# A helical minibinder against a Roseburia response regulator

This site on a response regulator from Roseburia poses a problem of mixed chemistry. Aromatic rings and other nonpolar groups lie among lysines, arginines and a glutamate, so a binder has to cover an oily surface while accommodating the charges around it. All structures and outcomes here are computational predictions, and none comes from an assay.

Target sequence: MCILIYEEDRKRRTMLERTIMQYERKKEFAIKVKSFDDAQEAFLHAQQNHIEAAFISMEDRYGHGFFLAKKLKKKNPHLNLIPMSMEPRFEKELMNMHISGYLAGLCTKGKILEELENLRY

Starting binder, 91 residues: MSELEEAKREYMKEFSKLYEKLQEKNLTTKEEIKEFLKEIKKMIEKLKKKYPDQKLSKGFLFSNDFAFDGDDVDSEDLKIFLIAMLEAVAQ

The binder meets the target mainly through helix 3, helix 4 and the loop between them. Each mutant is compared with the parent sequence, meaning the best design up to that point.

## Helix 4 and the central loop

A84P scores far below the parent sequence. Binder Ala84 lies in helix 4, just brushing the target's Arg61, Tyr62, Gly63, Arg89 and Phe90, and with proline the complex cannot be modelled reliably. Proline lacks a backbone amide hydrogen and probably distorts this helix.

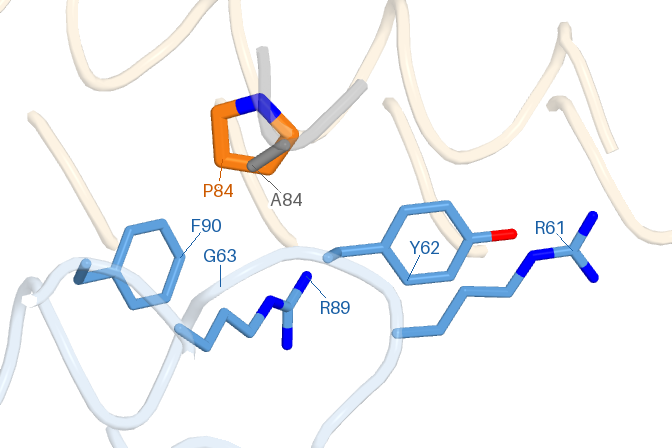
A84P beside target Arg61, Tyr62, Gly63, Arg89 and Phe90, with the old side chain gray, the new one orange and target residues blue. Here and below, any dashes link polar atoms that lie close in one sampled model; the discussion ignores those that don't recur across predictions.

D69Y+G70Y+A88D is predicted to be strongly deleterious, and no dependable binding mode emerges. In the parent, binder Ala88 rests against target Arg61 and Tyr62, with a backbone hydrogen bond to the arginine, while the binder's loop residues Asp69 and Gly70 make little or no contact. A charge in place of that alanine or bulky rings in the loop could each be responsible.

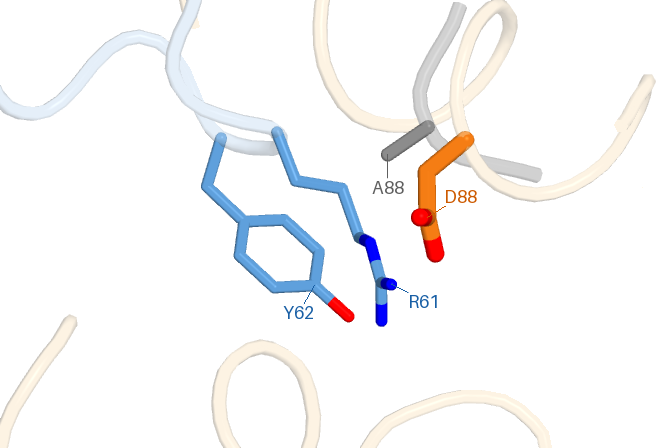
A88D with target Arg61 and Tyr62.

## The contacts with target Phe67 and Arg61

A67K scores far below the parent. Binder Ala67, in helix 3, sets its methyl group against target Phe67, whereas the lysine mutant has no credible docked arrangement. A long, charged side chain probably cannot fit there.

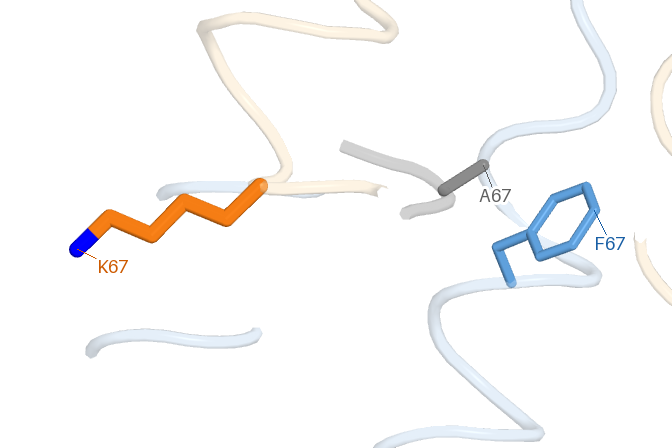
A67K, laid onto the earlier design's pose, with target Phe67.

K8D is predicted to be highly deleterious. Binder Lys8, in helix 1, sits near the like charge of target Arg61, but aspartate forms no lasting contact in its place. Binder Ala88 loses its hydrogen bond to that arginine and Gln91 also lets go of it, though new contacts appear elsewhere. Removing an apparent repulsion is not enough, perhaps because the lysine also supports the binder's fold.

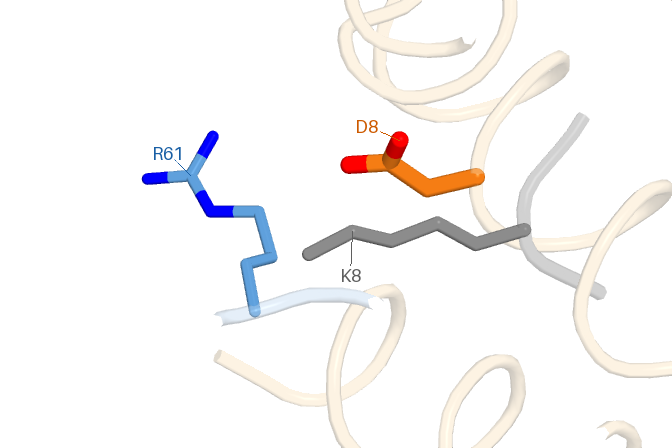
K8D with target Arg61.

## Binder positions 66 and 85

F66L+M85F+E87K falls far below the parent, with no trustworthy model of the complex. Binder Phe66, in helix 3, had nestled among target Ala39, Gln40, His64, Phe67, Leu68 and Lys71. In helix 4, Met85 had touched target Tyr62, and Glu87 had formed a salt bridge with target Arg89. Losing the ring and reversing the charge are both plausible causes.

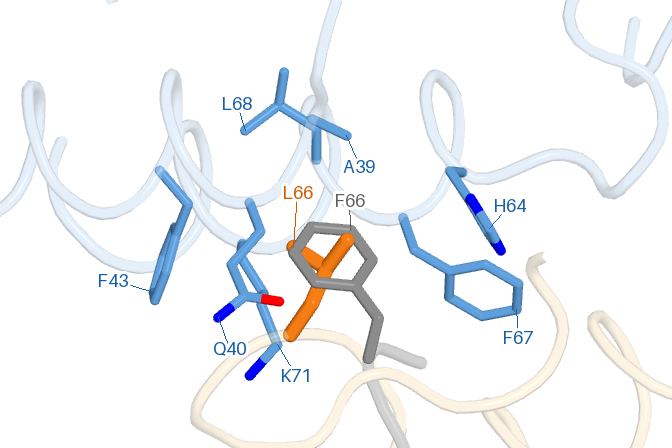
F66L among target Ala39, Gln40, Phe43, His64, Phe67, Leu68 and Lys71.

M85Q scores above the parent. Where methionine only lay against target Tyr62, glutamine hydrogen-bonds to that residue's backbone, and binder Asp77 gains contact with target Phe67. An amide of similar length seems to suit this loop's available backbone. The mutant becomes the parent sequence.

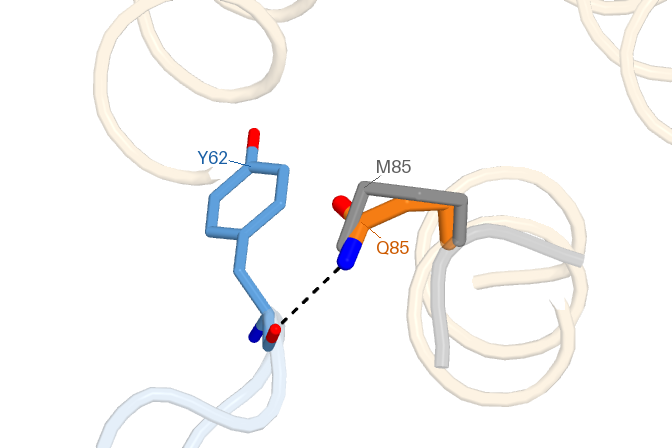
M85Q with target Tyr62.

F66E+E76N is predicted to be severely deleterious. Glutamate 66 abandons the phenylalanine's pocket and only grazes target Gln47, while Asn76 loses the old contact with target Glu93. The binder shifts, and its Phe60, Ser63 and Ala67 lose their partners. The cost of burying a carboxylate is a likely cause, although the swaps are not separated.

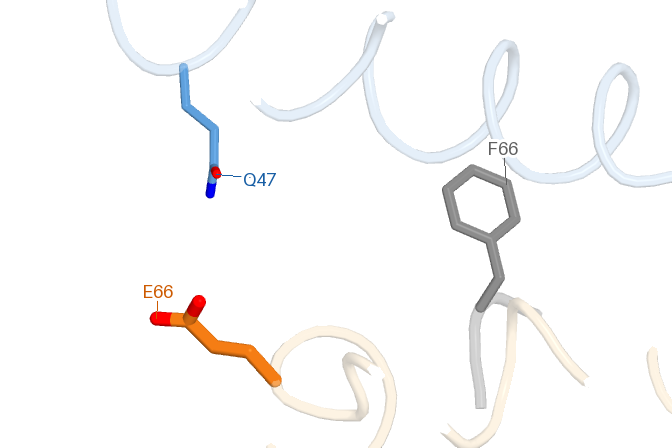
F66E, with the old binder laid onto the new pose, beside target Gln47.

## Helix 3 and the adjoining loop

A67W scores far below the parent. Tryptophan reaches beyond target Phe67 to Ala39, Leu68 and Lys71, but binder Phe66 loses its contacts with target Ala39, His64 and Phe67. The large ring apparently competes with its neighbor for the same pocket.

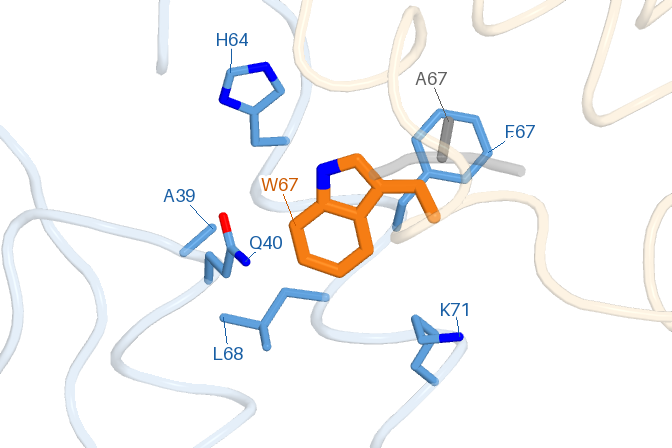
A67W among target Ala39, Gln40, His64, Phe67, Leu68 and Lys71.

D69S is predicted to be neutral. In the current parent, binder Asp69 forms a salt bridge with target Lys71, and serine substitutes a hydrogen bond. Either polar partner seems adequate, and the parent is retained.

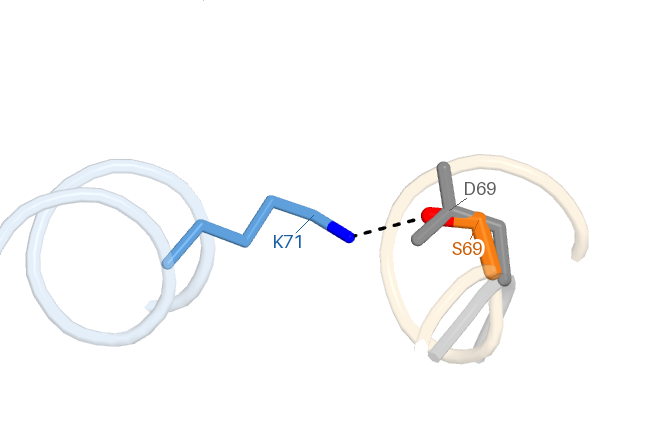
D69S with target Lys71.

## The surface around target Glu93 and Phe67

I33L+D69S+I80V is predicted to be beneficial, and all three swaps are carried forward. Binder position 33, in helix 2, stays away from the target, and Ser69 again hydrogen-bonds to target Lys71. In helix 4, the smaller Val80 keeps isoleucine's contacts with target Phe66, Phe67, Phe90 and Glu93. Binder Asp74 gains a salt bridge to target Lys70, and Glu76 a hydrogen bond to target Asn96. A subtle reseating may explain the gain, but no single swap can be credited.

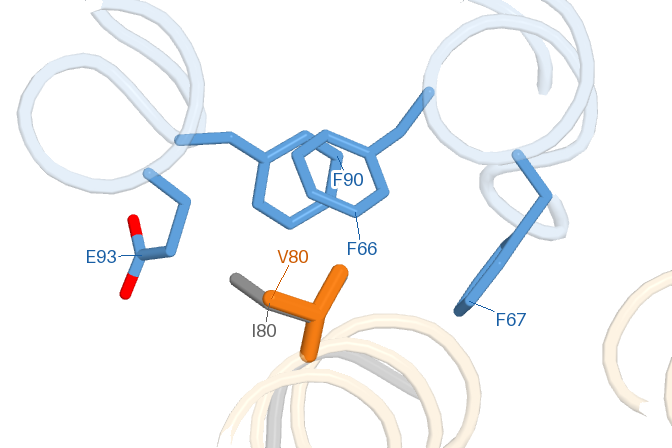
I80V against target Phe66, Phe67, Phe90 and Glu93.

With A67E, the design scores far below the new parent. Glutamate loses alanine's contact with target Phe67, while binder Phe60 separates from target Tyr62, and binder Phe62 and Phe66 from target His64. Positive, negative and aromatic replacements all fare badly, which suggests that position 67 has little room.

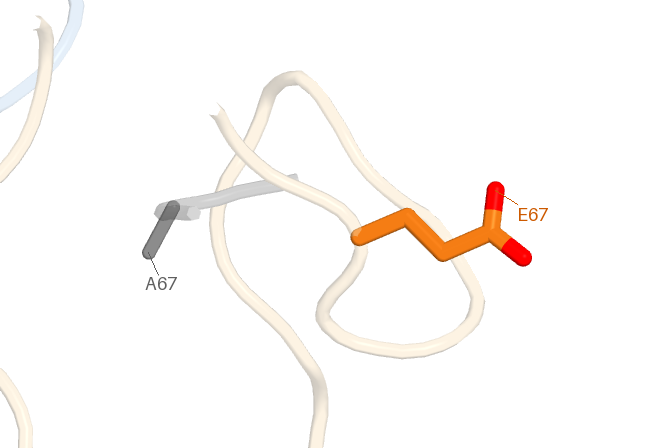
A67E, with the old binder laid onto the new pose and no target residue close enough to draw.

K48V+E76S scores above the parent and replaces it. Binder position 48, in helix 2, has no persistent target contact before or after. Ser76, in helix 4, gives up glutamate's hydrogen bond to target Asn96 and only skims target Glu93. Relief of repulsion between acids could explain the gain, but the valine may contribute through the fold.

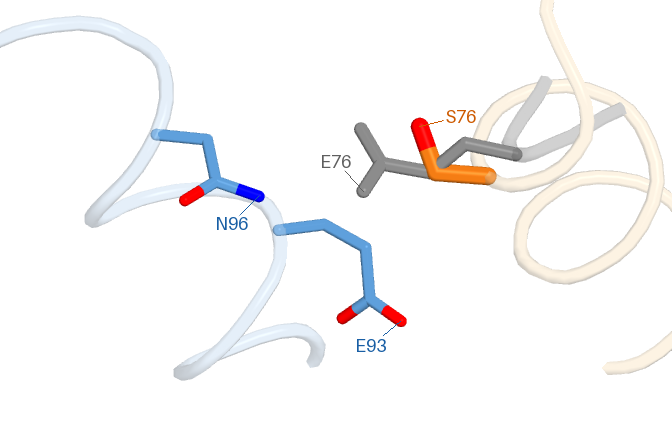
E76S with target Glu93 and Asn96.

## The loop around target Tyr62

F36M+G59Q+A84T is predicted to be deleterious. Binder position 36 remains outside the interface, Gln59 in helix 3 makes fuller contact with target Tyr62, and Thr84 presses against target Gly63 and Phe90. Meanwhile, binder Lys79 loses its salt bridge to target Glu93. The added bulk may nudge helix 4, or the methionine may alter the binder's own packing.

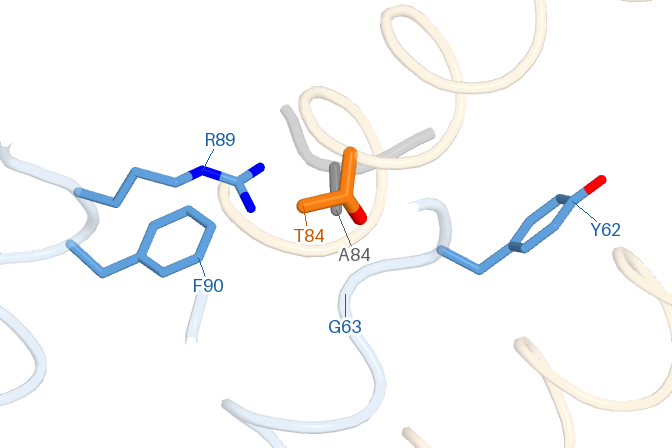
A84T beside target Tyr62, Gly63, Arg89 and Phe90.

A67V+A84D+Q85N scores far below the parent and yields no convincing complex. It enlarges the binder's alanine against target Phe67, puts a charge where Ala84 approached target Phe90, and shortens the amide that reached the backbone of target Tyr62. Any of these could disrupt the fit.

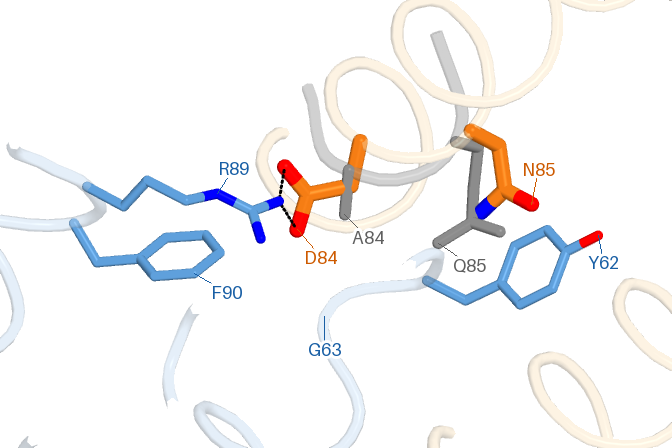
A84D and Q85N with target Tyr62, Gly63, Arg89 and Phe90.

L56Y+F60I+F81V is predicted to be strongly deleterious. Binder Tyr56, like leucine, hardly reaches target Arg61 and Tyr62. Ile60 still meets target Tyr62 and Val81 still meets target Phe67, but both offer less surface than phenylalanine. Despite new contacts elsewhere, binder Gln85 loses its hydrogen bond to the target backbone. Looser packing is a reasonable, unproven explanation.

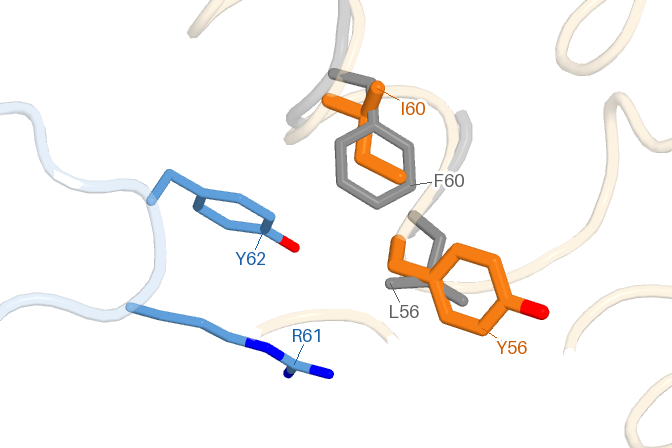
L56Y and F60I with target Arg61 and Tyr62.

L56M scores about level with the parent, which is kept. Binder Leu56, in helix 3, only grazes target Arg61 and Tyr62, and methionine retains a slight touch on the tyrosine. This peripheral position seems to accept either aliphatic side chain.

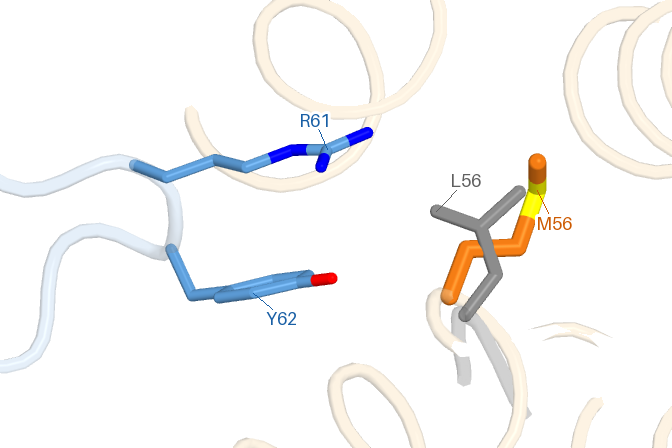
L56M with target Arg61 and Tyr62.

## The whole interface

The best design carries I33L+K48V+D69S+E76S+I80V+M85Q. It scores far above the starting binder, and its interface is predicted with confidence.

Final sequence: MSELEEAKREYMKEFSKLYEKLQEKNLTTKEELKEFLKEIKKMIEKLVKKYPDQKLSKGFLFSNDFAFSGDDVDSSDLKVFLIAQLEAVAQ

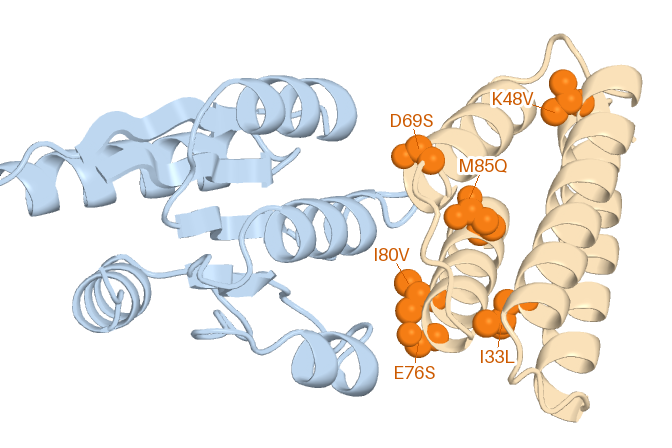
The final complex, with the target pale blue, the binder pale orange and side chains that differ from the start as orange spheres.

The predictions favor a nonpolar center. Binder Phe66 fills the pocket lined by target Ala39, Gln40, Phe43, His64, Phe67, Leu68 and Lys71, with a small alanine beside it at position 67. Binder Val80 and Phe81 also cover target Phe67, and Phe60 meets target Tyr62. Alanines at binder positions 84 and 88 suit the close approach to the target's loops.

Around this center, the models favor polar partners. Binder Gln85 hydrogen-bonds to the backbone of target Tyr62, Ser63 to target His64, and Ser69 to target Lys71. Binder Asp72 pairs with target Lys74, Asp74 and Asp77 with target Lys70, Glu87 with target Arg89, and Lys79 with target Glu93, near which the best design also places an uncharged Ser76.

The predictions argue against bulk or charge at binder position 67, proline at 84 and aspartate at 8. On the weaker evidence of combined swaps, they also disfavor giving up the rings at binder positions 60, 66 and 81, or placing acids at 84 and 88.